Designing a minibinder against a Methylobacterium nucleotidyltransferase

How can a small protein cover a surface that is both oily and charged? The target, a nucleotidyltransferase from Methylobacterium, presents helices on which aromatic and aliphatic side chains lie close to aspartates and lysines. Burying nonpolar groups is generally favorable, whereas stripping water from a charge has a cost that a partner must repay.

Target sequence: MSAETAIEILDSTFDLFKAMGSGIDLDLQWLEIAKRLQRVRAEARWSADLDFIAVKLKAHAAFYAGTYRRPSGPEPIDAAMARHLDEVVRHYSLLRAHLEQQLPAR

Starting binder sequence: MSEEEKEYLLEGIEYFLMKVDRKIENGEITERIIELFDELIETLFEFMKSEDEKLAEELKKRIKKLIKKISKKIEEYKKSQ

Backbone model:
């Protein structure tokens, strides 16, 4: 296990989240996000603090996946969805920062 | 997290579960859909454990009812295999 690998997996997870709604099944995309977060957990030293951040990330992403509407053309997400998107970004950044603290000194 | 944010998040999980219920009702009951359901439940319980409060009791009752409904349909499907 290594924090470098955990960060790589986490970054790929966030890339998958950013691709949500691009015409792929949102339910399966969310499931893959949840599975990748379990892989991040397996690759890093894990604590209750990290678990709390990851659960919130999953839960906010679930709100987005569960309420996403497919417009006939590109339309902005509503204010509630925008707020939950911001929360996904925030929790990804927090989780990433904690994993960075596990990297070897340079 | 504010009580409104927690309520919003629970509503999102409810909507997601309603989507799962509809897929099953339409005959789309697969190993992937069952896995999705199990992961949603796990995420909900982990969130509720970390935010354990009285908030949104009516919403929690609706979600529990929906989970029970979906679980029964999955159980009936497994018996028919």
């Amino acid at each position: 296990m290594s924090a470098e690998t955990a960060i790589e997996i986490l970054d790929s997870t966030f890339d998958l989240f950013k691709a949500m709604g691009s015409g792929i099944d949102l339910d399966l995309q969310w499931l893959e996000i949840a599975k990748r977060l379990q892989r991040v957990r397996a690759e890093a030293r894990w604590s209750a603090d990290l678990d709390f951040i990851a659960v919130k990330l999953k839960a906010h992403a679930a709100f987005y996946a569960g309420t996403y509407r497919r417009p006939s053309g590109p339309e902005p997400i509503d204010a509630a969805m925008a707020r939950h998107l911001d929360e996904v970004v925030r929790h990804y950044s927090l989780l990433r920062a904690h994993l960075e603290q596990q990297l070897p000194a340079r | 997290m504010s009580e409104e944010e927690k309520e919003y998040l629970l509503e999102g999980i409810e909507y997601f579960l309603m989507k799962v219920d509809r897929k099953i009702e339409n005959g789309e009951i697969t190993e992937r859909i069952i896995e999705l359901f199990d992961e949603l439940i796990e995420t909900l319980f982990e969130f509720m454990k970390s935010e354990d409060e009285k908030l949104a009791e009516e919403l929690k009752k609706r979600i529990k009812k929906l989970i029970k409904k979906i679980s029964k349909k999955i159980e009936e499907y497994k018996k028919s295999q």

All structures and binding outcomes here are computed predictions, not experimental measurements. The binder meets the target mainly through its first two helices. Each candidate is made from, and compared with, the best design so far, called the template. Replacements are carried forward only when a candidate becomes the new template.

1. What does G12S+E46R+E51K do to the starting design? Result: Predicted affinity decreases, and no reliable complex is obtained. In the template, Gly12 grazes the target, Glu51 rests on target Phe52, and Glu46 forms a salt bridge with target Lys58. Arginine may repel that lysine, but its effect cannot be separated from those of the other replacements.

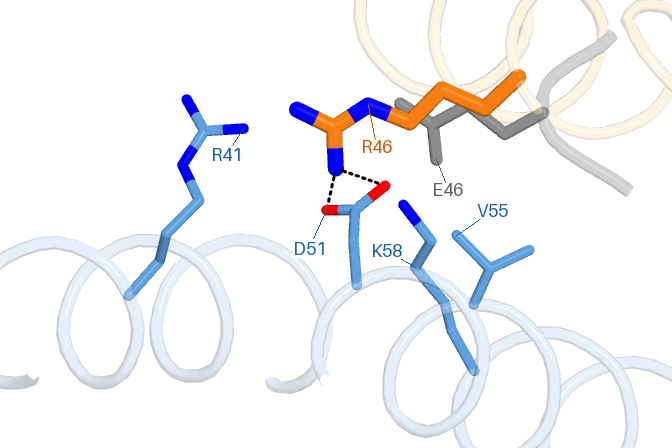
E46R is shown with the old side chain gray, the new one orange, and target Arg41, Asp51, Val55 and Lys58 blue. The close-ups each come from a single predicted structure, whose polar contacts are dashed; only those that persist from model to model count as bonds in the text.

2. How does S50T, on helix 2, compare? Result: The candidate comes out behind in the prediction. Binder Ser50 lies against target Phe52. Threonine keeps the hydroxyl but adds a branching methyl group, which could crowd the ring or suit the helix less well. The candidate's placement is too uncertain to tell.

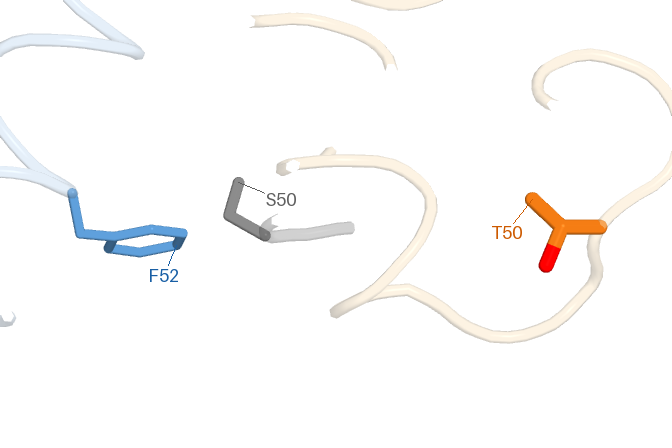
S50T is overlaid on the template's pose beside target Phe52.

3. What follows from E46L? Result: The calculation disfavors it and settles on no clear binding arrangement. Binder Glu46 touches target Val55 and pairs with target Lys58. Leucine could offer the valine a nonpolar partner but cannot balance the lysine's charge, a plausible cost in this template.

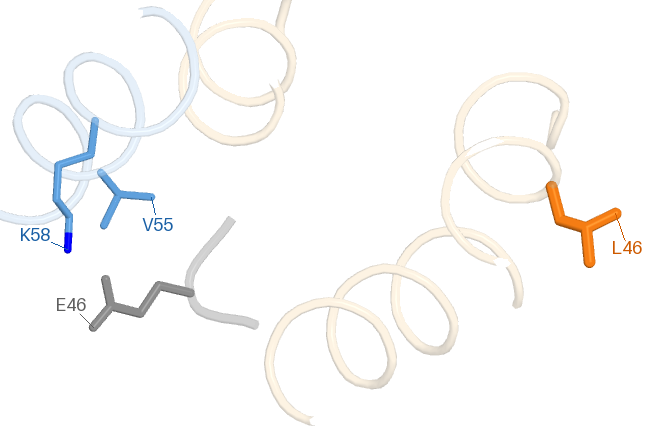
E46L is superimposed on the template's pose near target Val55 and Lys58.

4. How does K19I+K23R+R32F fare? Result: It is expected to be a weaker binder, and its position on the target is unresolved. In the template, Lys19 pairs with target Asp27 and hydrogen bonds to the backbone of target Ala65, Lys23 bridges target Asp25 and Asp27, and Arg32 touches target Leu28. Removing positive charge near the aspartates may hurt, though no single replacement can be blamed.

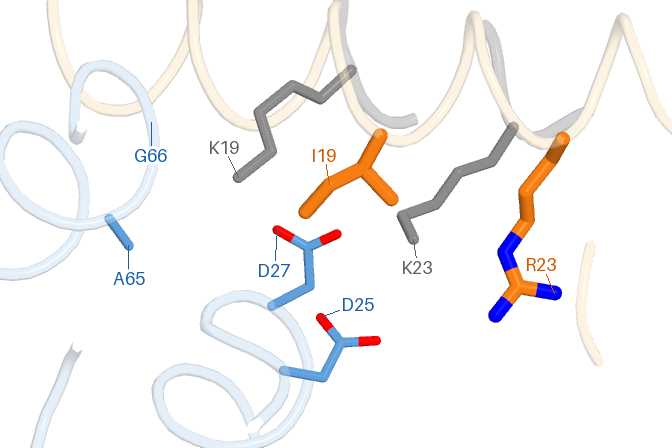
K19I+K23R is laid onto the template's pose with target Asp25, Asp27, Ala65 and Gly66.

5. What is the effect of F16T, on helix 1? Result: Predicted affinity falls, with no dependable model of the complex. Binder Phe16 spans target Asp27, Trp30, Ala62, Ala65 and Gly66. Small residues such as alanine and glycine leave room for a ring to lie close to the target helix, and threonine is probably too short to fill that space.

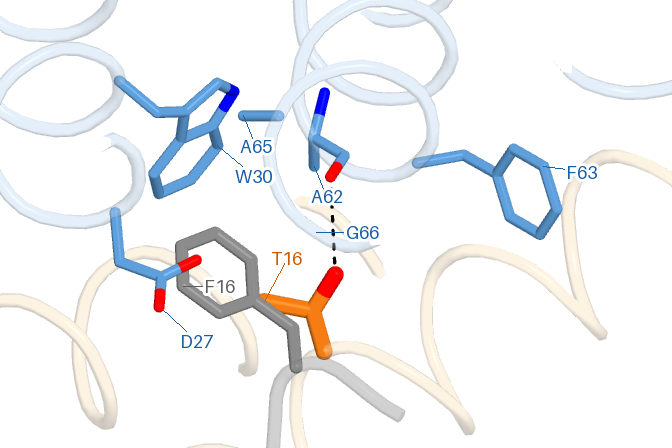
F16T appears among target Asp27, Trp30, Ala62, Phe63, Ala65 and Gly66.

6. Where does Y8L+L9I+I34F stand against the template? Result: It is inferior by the score. Binder Tyr8 contacts target Phe63, Ala80 and His84, binder Leu9 meets target Ala59 and His60, and binder Ile34 has no lasting partner on the target. The new side chains are all nonpolar, which suggests that shape matters too, but their contacts cannot be assigned reliably.

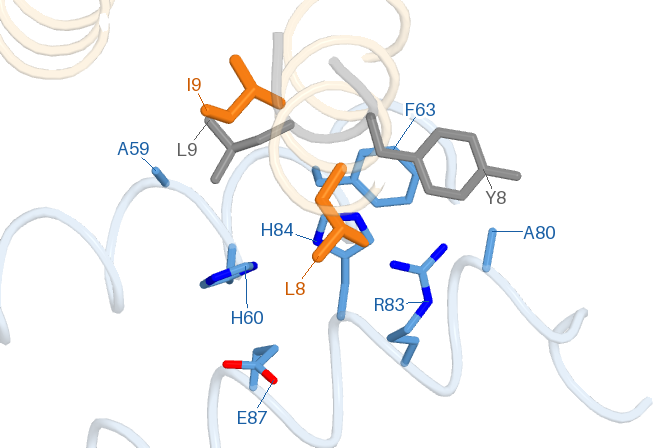
Y8L+L9I is overlaid on the template's pose near target Ala59, His60, Phe63, Ala80 and His84.

7. What happens with M1E+G12I+E39V? Result: The prediction puts this candidate behind and leaves its docking in doubt. Binder Met1 touches target Lys56, while binder Glu39 lies along target Trp30, Leu31 and Ala34 and pairs with target Lys58. Valine lacks both the reach and the charge of glutamate, although the change at the terminus or the bulk at position 12 could also be responsible.

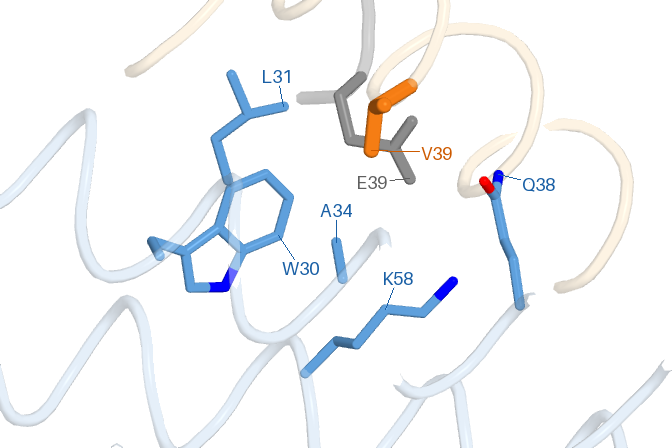
E39V is drawn with target Trp30, Leu31, Ala34, Gln38 and Lys58.

8. How does the calculation treat Y8H+F16Y+E35F? Result: Predicted affinity is about unchanged, so the template stays. Of the earlier contacts at these positions, His8 keeps only target Ala80 and Tyr16 only target Asp27, while Phe35 gives up the salt bridge to target Lys35. The binder shifts, bringing its Leu9 and Leu44 onto target Phe63 and its Phe47 onto target Lys56, which may offset the losses.

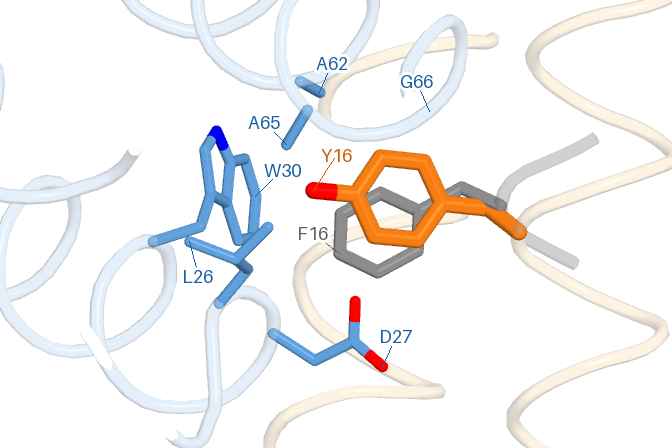
F16Y is shown near target Leu26, Asp27, Trp30, Ala62, Ala65 and Gly66.

9. What does L9Q, on helix 1, do? Result: Predicted affinity increases, and this candidate becomes the template. Where leucine touches target Ala59 and His60, glutamine lies against His60, Phe63 and His84. Its polar amide may suit these partly polar surroundings. Binder Ile13, Tyr15 and Phe47 also gain contacts with target Phe63, Gly66 and Lys56, respectively, and binder Glu5 no longer sits near the like charge of target Glu87. The bridge from binder Glu46 to target Lys58 is lost, so it appears dispensable here.

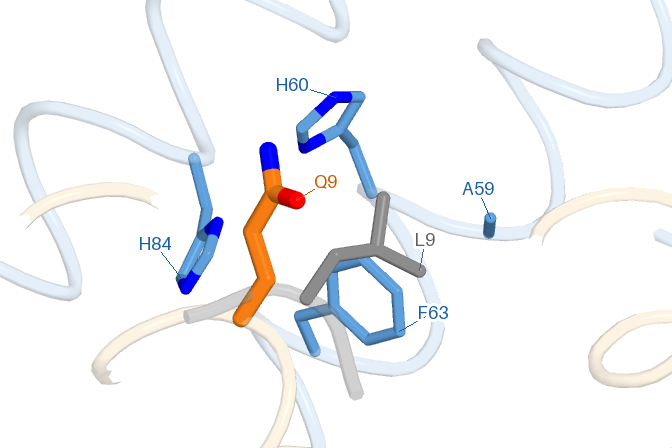
L9Q is shown with target Ala59, His60, Phe63 and His84.

10. How does Y8G+F16P+L40I compare with this template? Result: A weaker binder is expected. It adopts a different pose, in which Gly8 merely brushes target Ser72, and neither Pro16 nor Ile40 retains its predecessor's contact with target Trp30. Glycine and proline both tend to destabilize helices, so helix 1 may suffer beyond the loss of its rings at these positions.

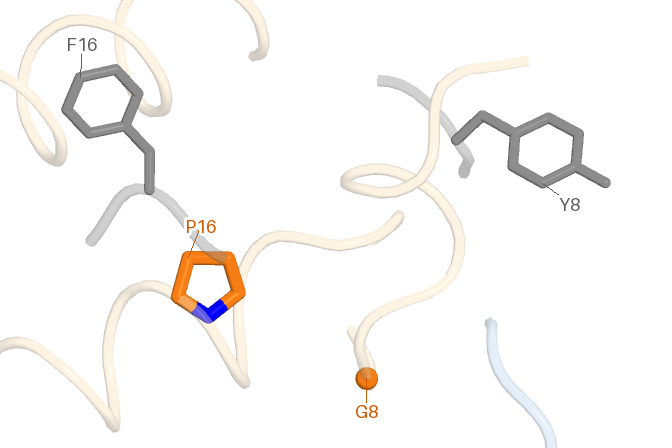
Y8G+F16P is shown with the template laid onto the candidate's pose.

11. What is the outcome of G12I alone? Result: It is disfavored by the calculation. Glycine only skims target Phe63, Gly66 and Thr67, whereas isoleucine presses against the first two. Meanwhile binder Tyr8 moves from target Ala80 and Arg83 to Arg70, and binder Tyr15 leaves target Gly66. The added bulk seems to act as a wedge, gaining local contact at its neighbors' expense.

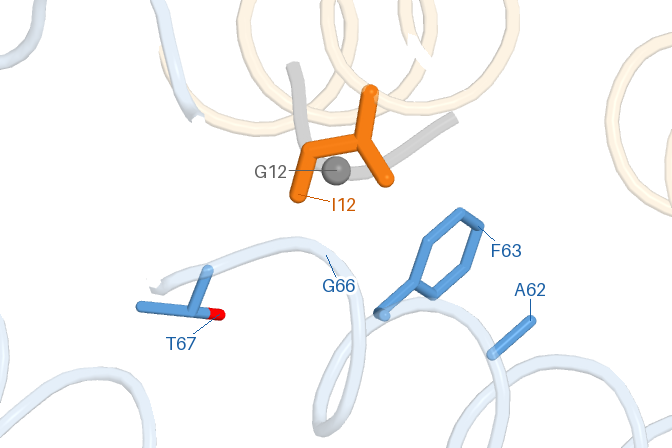
G12I appears beside target Ala62, Phe63, Gly66 and Thr67.

12. What comes of Q9Y+G12R+L36K? Result: Predicted affinity decreases sharply, and no trustworthy pose emerges. The candidate removes the Gln9 amide, puts a long charged side chain where Gly12 approaches the target, and swaps a leucine lying on target Asp27, Trp30 and Leu31 for lysine. Crowding and buried charge are both possible causes.

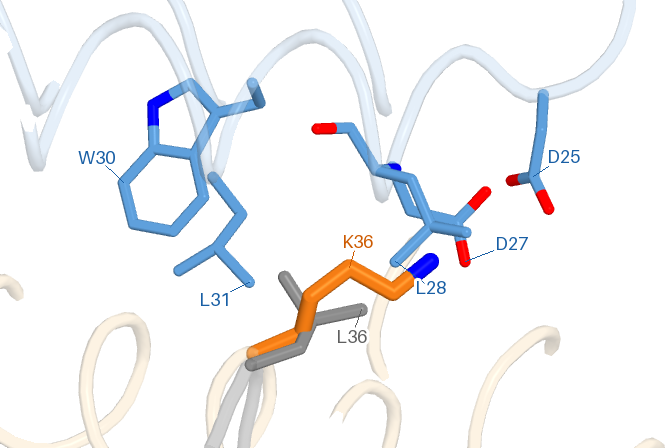
L36K is superimposed on the template's pose with target Asp25, Asp27, Leu28, Trp30 and Leu31.

13. How does Y8L fare by itself? Result: It comes out far behind in the prediction. In the template, Tyr8 rests on target Ala80 and Arg83. A flat ring with a polar edge is a good partner for arginine, and leucine may be unable to reproduce that fit, though its own contacts remain uncertain. Histidine, tolerated within candidate 8, is also a polar ring.

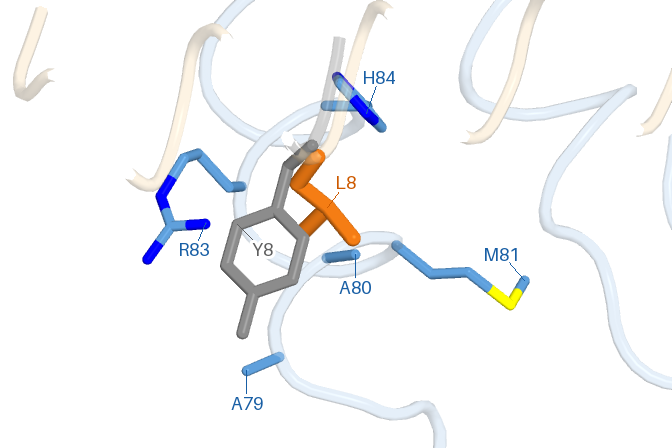
Y8L is laid onto the template's pose near target Ala79, Ala80, Met81, Arg83 and His84.

14. What does Q9L+F16G+F37Y change? Result: The candidate is greatly inferior by the score and cannot be placed with confidence. It reverses L9Q and removes the binder ring beside target Trp30, and candidates 9 and 5 suggest that both changes are costly. Binder Phe37 makes no persistent target contact, so the interface says little about its replacement.

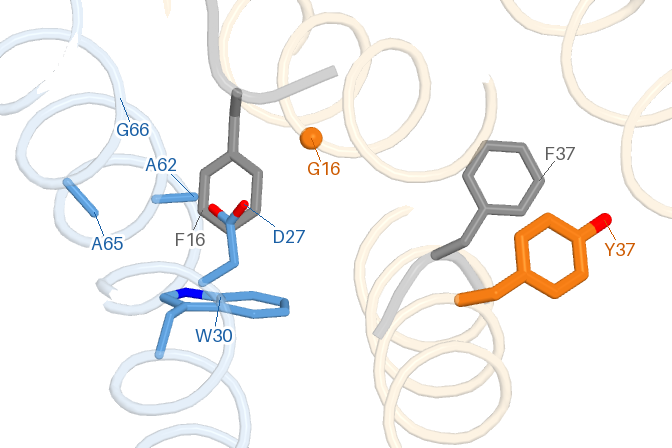
F16G+F37Y is drawn with target Asp27, Trp30, Ala62, Ala65 and Gly66.

15. Where does K23A+E39L+L40I land? Result: It is expected to be a much weaker binder, with no well-defined complex. Alanine cannot keep the salt bridges to target Asp25 and Asp27, nor leucine the one to target Lys58, and isoleucine reshapes a side chain that touches target Trp30. Losing charge pairs on both binder helices is a likely explanation, but it is not isolated.

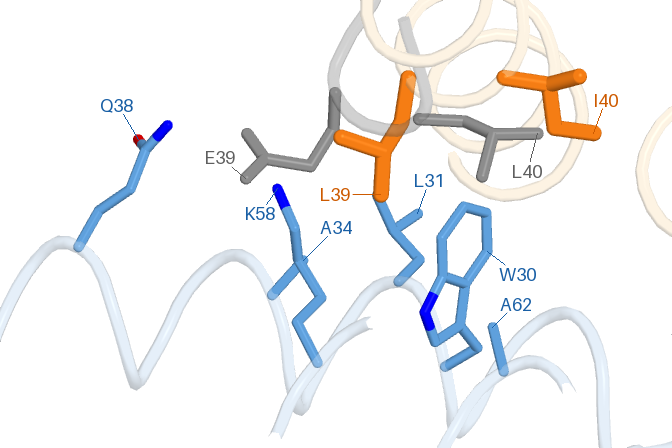
E39L+L40I appears with target Trp30, Leu31, Ala34, Gln38, Lys58 and Ala62.

16. What is the effect of K23R alone? Result: The calculation favors it, and it joins L9Q in the template. Like lysine, arginine bridges target Asp25 and Asp27, but its broad guanidinium group may engage the carboxylates with better geometry. Binder Arg32 is also no longer close to the like charge of target Lys35. In hindsight, the setback in candidate 4 may lie with its other replacements, although the template differs.

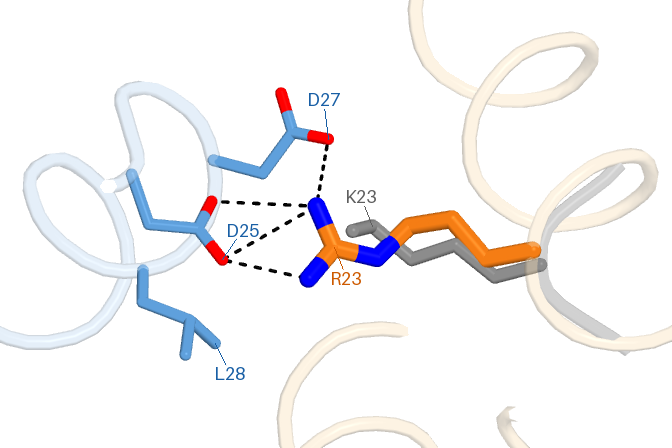
K23R is shown beside target Asp25, Asp27 and Leu28.

17. How does Q9F+G12V+F47L perform? Result: Predicted affinity drops. The binder shifts, with Phe9 on target Ala59 and Phe63 and Val12 on target Ala62 and Phe63. Leu47 keeps none of the contacts that Phe47 makes with target Lys56, Ala59 and Phe63. A new salt bridge from binder Arg32 to target Glu32 and a hydrogen bond from binder Tyr15 to target Arg69 apparently fail to compensate.

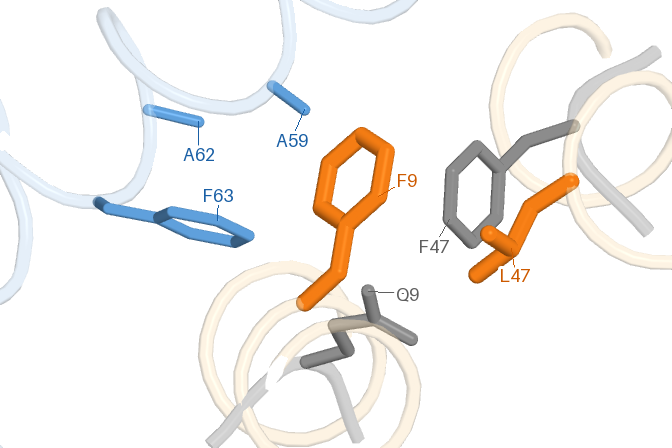
Q9F+F47L is shown near target Ala59, Ala62 and Phe63, with the template laid onto the candidate's pose.

18. What happens with Y15E+L36A+E51T? Result: The candidate comes out ahead in the prediction, and all three replacements are kept. Glu15 still touches target Gly66 and adds a salt bridge to target Arg69. Ala36 retains target Leu31 but gives up Asp27 and Trp30, while binder Ile33 now reaches target Leu28. Thr51 loses the template's salt bridge to target Lys56. The new charge pair or a closer fit of helix 2 could explain the gain, but neither is tested separately.

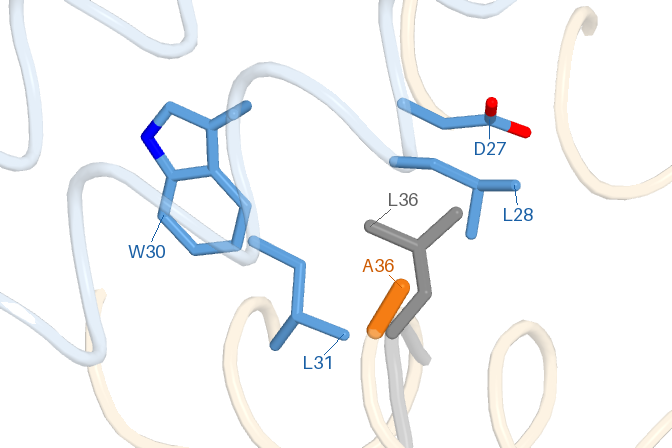
L36A is drawn with target Asp27, Leu28, Trp30 and Leu31.

The best design overall is candidate 18, which carries L9Q+Y15E+K23R+L36A+E51T. Its complex is modelled with confidence, and it is expected to be a far stronger binder than the starting design.

Final binder sequence: MSEEEKEYQLEGIEEFLMKVDRRIENGEITERIIEAFDELIETLFEFMKSTDEKLAEELKKRIKKLIKKISKKIEEYKKSQ

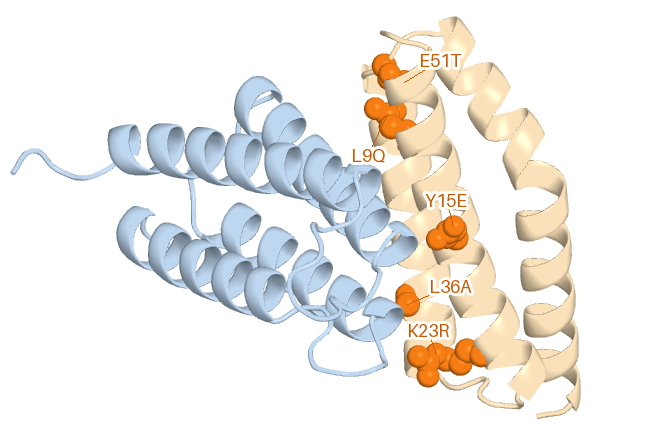
The whole final complex shows the target in pale blue, the binder in pale orange, and side chains that differ from the start as orange spheres.

The predictions favor a binder with a nonpolar center. Its Phe16 and Leu40 lie on target Trp30, its Ile13 and Phe47 lie on target Phe63, and its aromatic Tyr8 reaches target Ala80 and Arg83. Glutamine is preferred to leucine at binder position 9, while small side chains suit positions 12 (glycine) and 50 (serine).

Around that center they favor complementary charges, most clearly binder Arg23 opposite target Asp25 and Asp27. Binder Glu15, Glu35 and Glu39 pair with target Arg69, Lys35 and Lys58, respectively, although these positions are varied only in combinations. The calculations argue against bulk at binder position 12, removal of the rings at 8 or 16, leucine at 46 and threonine at 50. Less directly, they also discourage introducing helix-breaking residues into helix 1 or stripping away several salt bridges at once.